We start with a 63-residue helical minibinder, modelled against its target, a DUF2237 domain-containing protein.

Here is the target: MCYEKNALNVLETKLQPCSINPLTGFYRDGYCKTFNNDVGQHIICSEMNQAFLDFSKTRGNDLITAVPEYNFRGLTPGDRWCLCADRWIEAFNNNIAPTVVLESTNIKMLEKIDFNTLKKFGIEFQNLN

And here is the starting design: LTPEDRRLIAEYVDRIKAAKPSDWIPIFAEFLRLSDDVEVMRRFVASMPPEGQRAFRFFQFNG

The predicted pose of the binder on its target:
């Protein structure tokens, strides 16, 4: 077993599934798990909104356009997806980062952004500020 | 590459060649769950037809 099977989330509990429909995760198992062969580091479970999807498409990360031959239907607002870490950081630096599901975000994301900053985007804590 | 690595690559490349494009990404994901070695991954990708290589780039970077 080569991929991460006992992964922790950014809350230091067991990594929860991000989405089964759409079926996300680099290893297509619904989890934001990662290993060395995951070059894109698909580790941050993000809930899509139209502004982010449009921004990301202009940056070369087209998550909107369906690719039926690969069974990718495109993402719409409300869909959850294991984003590439650097794509989320790019959006954050442009003040357009989407909501994050912290329980479903791999603890390795904390190598790229501190927890207190990331927490502000967490769906679990959005209504507490 | 080990003989086991070469055998795994050959098996999965044959599966890619025999499958419809709609089945390729699950096959890629299965391979990558079995082998975490980046050089093995590069050889696997290089051993596919060009259309498989394009699908793999989509799979690796769409997100």
């Amino acid at each position: 077993m080569c991929y991460e099977k006992n992964a922790l989330n950014v809350l230091e509990t067991k990594l929860q599934p991000c989405s089964i429909n759409p079926l996300t995760g680099f290893y297509r198992d619904g989890y934001c798990k990662t290993f060395n062969n995951d070059v894109g580091q698909h580790i941050i479970c993000s809930e899509m909104n139209q502004a982010f999807l449009d921004f990301s498409k202009t940056r070369g990360n087209d998550l909107i356009t369906a690719v039926p031959e690969y069974n990718f239907r495109g993402l719409t607002p409300g869909d959850r997806w294991c984003l590439c870490a650097d794509r989320w950081i790019e959006a954050f630096n442009n003040n357009i980062a989407p909501t994050v599901v912290l329980e479903s975000t791999n603890i390795k994301m904390l190598e790229k952004i501190d927890f207190n900053t990331l927490k502000k985007f967490g769906i679990e804590f959005q209504n507490l500020n | 590459l080990t003989p086991e690595d070469r055998r795994l690559i050959a098996e999965y490349v044959d599966r890619i060649k025999a499958a419809k494009p709609s089945d390729w990404i699950p096959i890629f994901a299965e391979f990558l769950r079995l082998s975490d070695d980046v050089e093995v991954m590069r050889r696997f990708v290089a051993s596919m037809p060009p259309e498989g290589q394009r699908a793999f780039r989509f799979f690796q970077f769409n997100g």

The binder sits mostly on target loops. Its second helix lies along the target's Phe26, Tyr27 and Arg28, and the loop that follows meets target Asn36 and Asn37. Its fourth helix reaches target Val39, Val67, Tyr70 and Phe72, while its tail hydrogen-bonds to target Asn61 and Cys84. Every structure and binding effect we discuss is predicted by computation, not measured.

We begin with F59Y, which makes the binder more likely to bind, by the model. Tyrosine keeps the ring against target Phe26 and Arg28 and adds a hydrogen bond to the Phe26 backbone. That bond plausibly explains the gain, even though binder Ile25 loses touch with target Tyr70. This variant becomes the current lead.

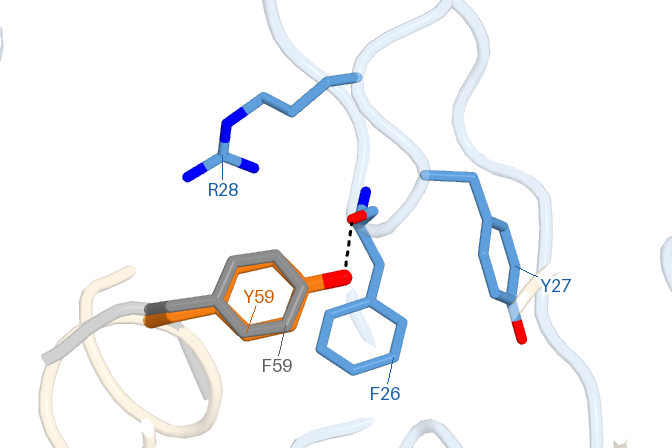
F59Y beside target Phe26, Tyr27 and Arg28, with the old side chain gray, the new one orange and the target's residues blue. The close-ups each come from a single predicted structure, whose polar contacts are dashed; the text goes by what most predictions agree on, which may be fewer bonds.

With F58Q+G63H, predicted binding is far less likely. Binder Phe58 rests against target Val67, Tyr70 and Phe72, whereas glutamine only grazes that patch. Histidine at the tail trades hydrogen bonds to target Asn61 and Cys84 for contacts with Phe72 and Trp81. Either loss could be responsible, and we keep the current lead.

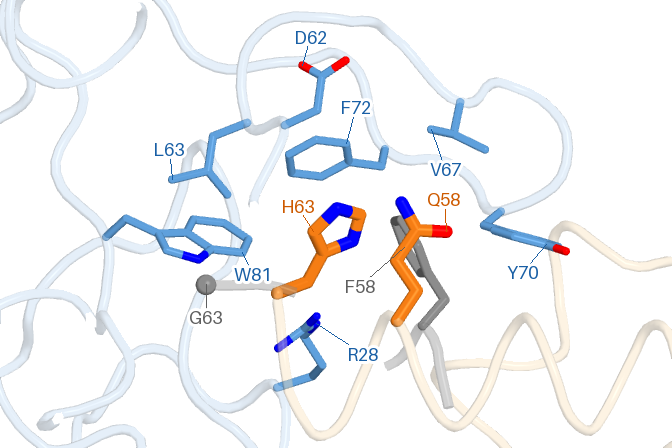
F58Q+G63H among target Val67, Tyr70, Phe72 and Trp81.

The model finds L32A+G63S more likely to bind. Serine preserves the tail's backbone hydrogen bonds, adds a bond to target Trp81 and touches target Leu63. Alanine, though smaller than leucine, still reaches target Phe26 and Tyr27. The serine's contacts are a tempting explanation, but we cannot separate the two substitutions. Both carry forward.

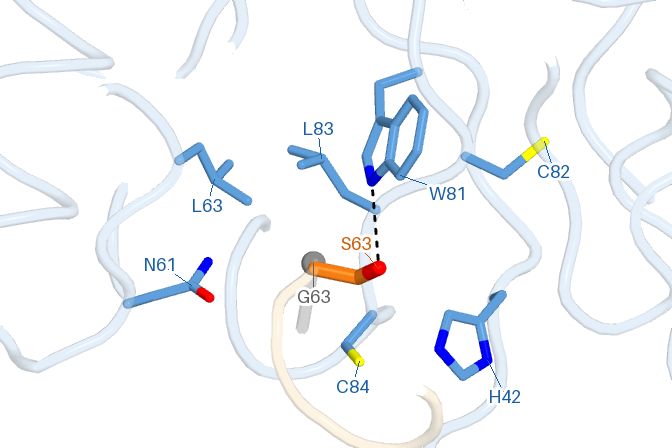
G63S with target Asn61, Leu63, Trp81 and Cys84.

Next, S35N+V38L+F61W is more likely to bind, as computed. Binder Val38 hardly reaches the target, but leucine there meets target Val39. Tryptophan keeps the phenylalanine's contact with that same valine and extends to target Gly40, while binder position 35 retains its backbone bond to target Asn37. Better hydrophobic cover around the valine may be the reason. All three join the current lead.

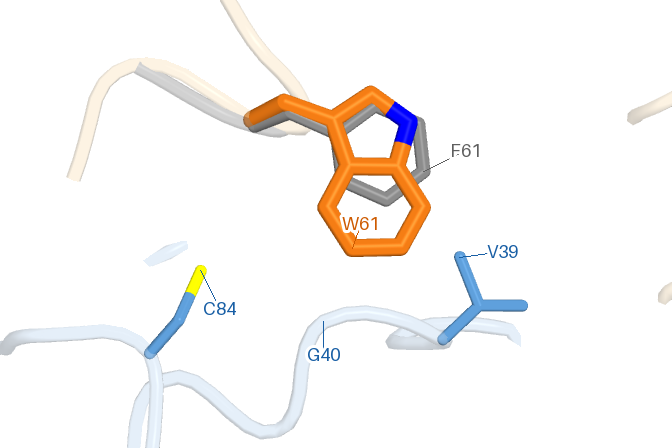
F61W near target Val39, Gly40 and Cys84.

Q60K+N62P is far less likely to bind, by the model, and is set aside. Binder Gln60 touches target Val39 and hydrogen-bonds through its backbone to target His42, and lysine does neither. Binder Leu38 and Trp61 also lose the valine. Proline makes as little contact as the asparagine it replaces, though it may constrain the tail's backbone.

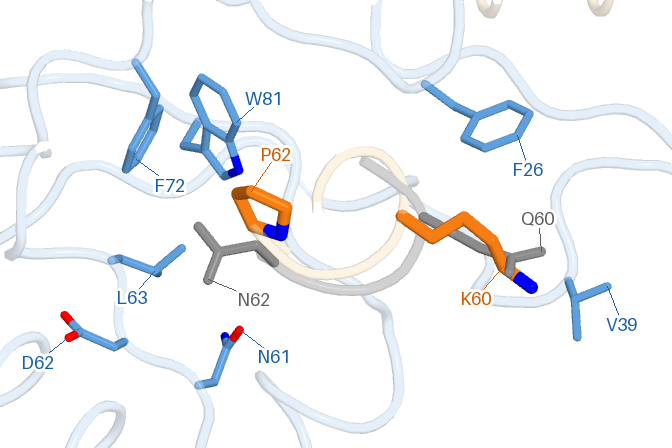
Q60K+N62P with target Phe26, Val39, Asn61, Leu63 and Trp81.

For P21D+S22K+A32I, binding is predicted to be less likely, so the current lead stands. Binder positions 21 and 22 still meet target Glu69, and the lysine adds a backbone bond to target Asn71. Isoleucine has the same target partners as alanine: Phe26, Tyr27 and Asn37. These contacts do not explain the decline.

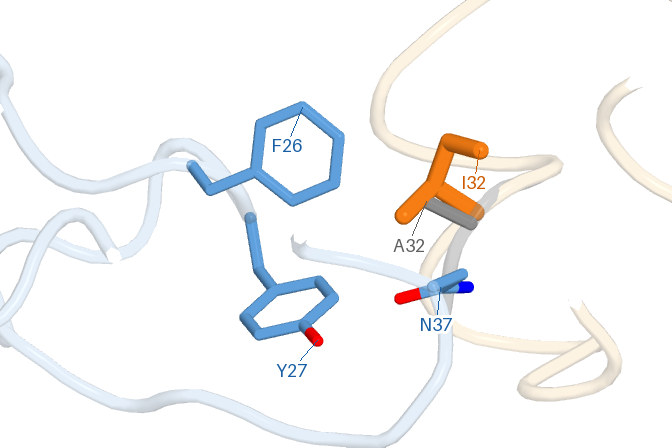
A32I next to target Phe26, Tyr27 and Asn37.

Y59R leaves the design far less likely to bind in the model. Arginine still hydrogen-bonds to the target's Phe26 backbone, but where the ring lay against target Arg28, two positive charges now sit close together. Repulsion and lost aromatic packing are the probable costs. The binder keeps Tyr59.

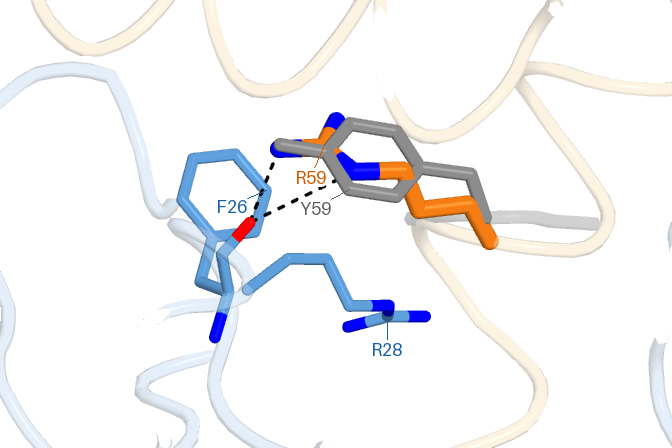
Y59R facing target Phe26 and Arg28.

Now take S63H, which the model makes far less likely to bind. Histidine finds target Arg28, His42 and Trp81, but gives up serine's bonds to target Asn61 and Cys84 and its contact with target Leu63. The larger side chain apparently displaces the tail, and its new contacts do not compensate. Serine stays.

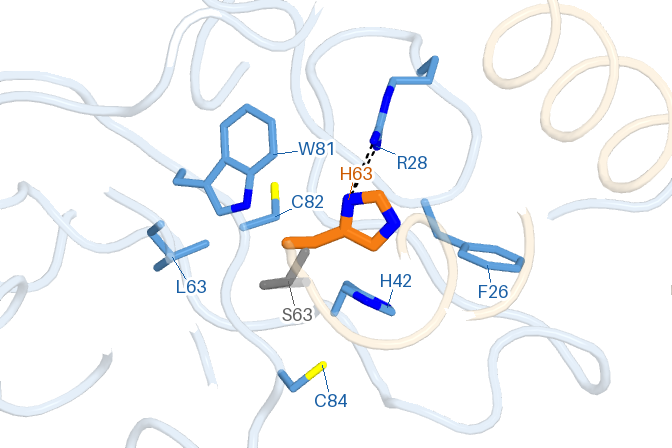
S63H amid target Arg28, His42, Leu63, Trp81 and Cys84.

P21D+E51S+S63L lowers the predicted likelihood of binding and is dropped. Leucine lies against target Phe72 and Trp81, again without the tail's bonds to target Asn61 and Cys84. Binder position 21 keeps target Glu69, and position 51 loses only a glancing contact with target Tyr70. This fits a preference for a small terminal residue, without isolating it.

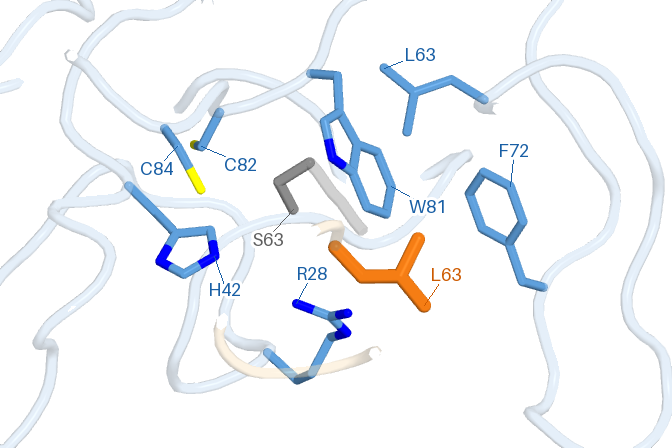
S63L with target Arg28, Phe72, Trp81 and Cys84.

By the model, R33K+N35Q+Q60R is less likely to bind. Lysine stays against target Tyr3 and Tyr27 and gains backbone bonds to target Met1 and Cys2, but lacks arginine's bond to the Tyr27 backbone. Binder positions 35 and 60 keep their contacts, while binder Ser63 loses its bonds to target Trp81 and Cys84. Part of the cost may therefore lie at the tail. None of these substitutions is kept.

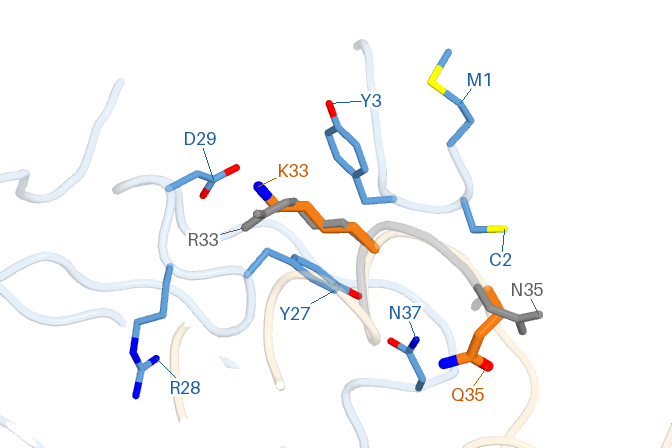
R33K+N35Q near target Met1, Cys2, Tyr3, Tyr27 and Asn37.

The variant D36F+A55I+N62L comes out less likely to bind in the prediction. Phenylalanine touches target Tyr27 and Phe35 but forfeits aspartate's hydrogen bond to target Asn36. Isoleucine meets target Tyr70 as alanine does, and leucine settles against target Leu63 and Phe72, which asparagine only brushes. No single cause stands out, but added hydrophobic contact is not enough to displace the current lead.

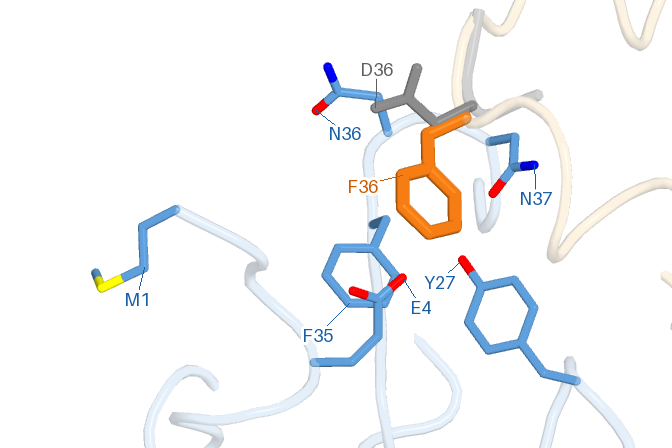
D36F beside target Tyr27, Phe35, Asn36 and Asn37.

With A29E+Y59F+Q60K, modelled binding is far less likely. The binder cannot be placed reliably, so we have no new contacts to read. We know only that the variant removes the binder's Tyr59 hydroxyl and puts charges at Ala29, normally against target Tyr27 and Arg28, and at Gln60, normally against target Val39. The current lead remains.

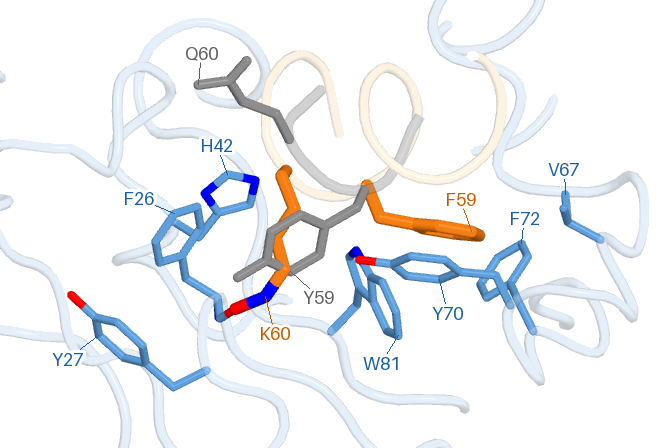
Y59F+Q60K with target Phe26, Tyr27, His42 and Phe72.

F58R is computed to be far less likely to bind. Arginine keeps target Tyr70 and bonds to the backbone of target Asp62, but loses the ring's contacts with target Val67 and Phe72. As a lone substitution, it strengthens the inference that this patch prefers a hydrophobic ring to a polar side chain. We retain phenylalanine.

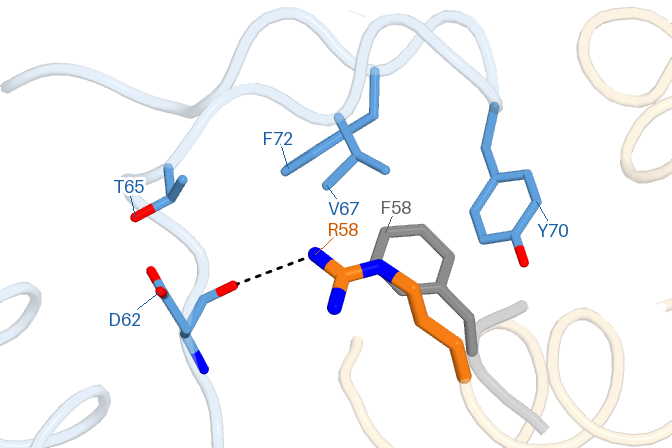
F58R among target Asp62, Val67, Tyr70 and Phe72.

For I25E+A55N+N62S, the model says binding is far less likely, and we leave it behind. Glutamate forms a salt bridge with target Arg28, where isoleucine simply rests against it. Asparagine keeps alanine's contact with target Tyr70, and binder position 62 stays loosely engaged. The contacts offer no clear cause, although stripping water from the new polar groups could cost more than the salt bridge returns.

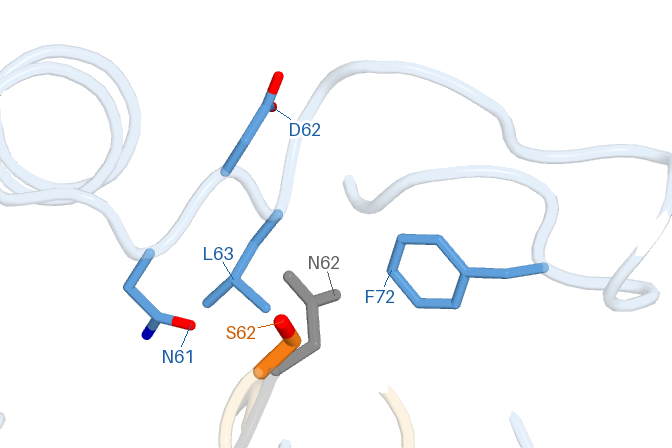
N62S near target Asn61, Asp62, Leu63 and Phe72.

N35S+N62F makes predicted binding far less likely. Phenylalanine presses against target Asp62, Leu63, Phe72 and Trp81, which asparagine only skims, and binder position 35 keeps its backbone bond. However, binder Ser63 loses its bond to target Trp81, and binder Leu38 leaves target Val39. The ring may be accommodated at their expense. Neither substitution carries forward.

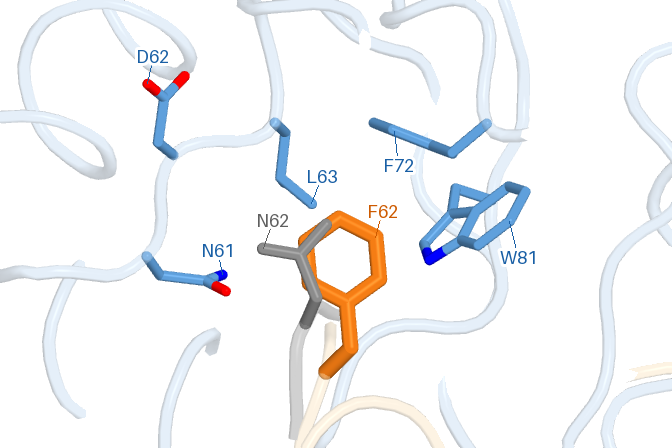
N62F beside target Asp62, Leu63, Phe72 and Trp81.

D36H is about as likely to bind as the current lead, by the model. Histidine keeps the backbone bond to target Asn37 and the contact with target Phe35, swaps target Met1 for Tyr3, and loses the bond to target Asn36. That bond therefore seems replaceable, but with no clear gain, aspartate stays.

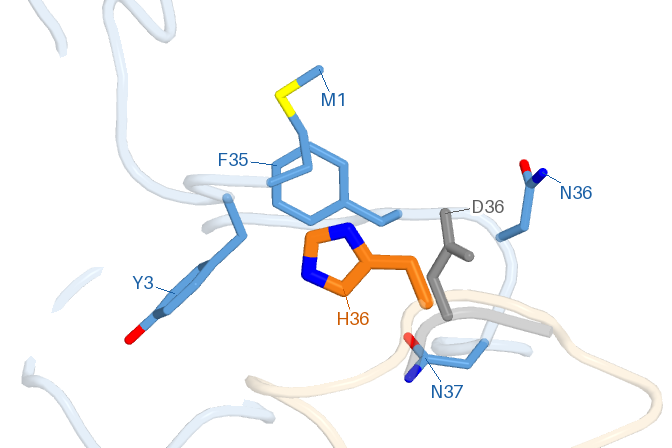
D36H with target Met1, Tyr3, Phe35, Asn36 and Asn37.

The best design overall carries L32A+S35N+V38L+F59Y+F61W+G63S. By the model, it is far more likely to bind than the starting design, and its interface is confidently predicted.

Here is its sequence: LTPEDRRLIAEYVDRIKAAKPSDWIPIFAEFARLNDDLEVMRRFVASMPPEGQRAFRFYQWNS

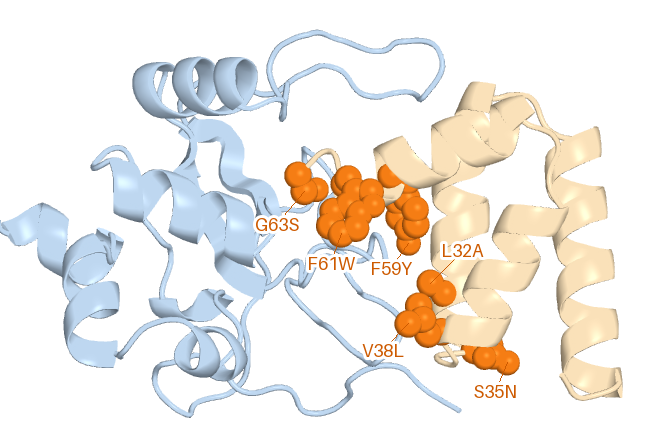
The whole final complex, with the target pale blue, the binder pale orange and the side chains that differ from the start as orange spheres.

So what does this target want? The clearest lessons come from single substitutions. The predictions favor phenylalanine at binder position 58, against target Val67, Tyr70 and Phe72, and tyrosine at 59, lying on target Arg28 and bonding to the Phe26 backbone. At binder position 63 they favor a small residue such as serine, which preserves the tail's bonds to target Asn61 and Cys84.

More tentatively, since these changed in groups, they favor binder Ala32 against target Phe26 and Tyr27, and binder Leu38, Gln60 and Trp61 around target Val39. Binder position 36 accepts aspartate or histidine, both keeping the backbone bond to target Asn37.

On the binder, the predictions argue against arginine at 58 or 59 and bulk at 63, and they suggest caution with positive charge at 60 or replacing Asn62. Throughout, they favor keeping the aromatic pair and the tail's hydrogen bonds in place over simply adding contacts.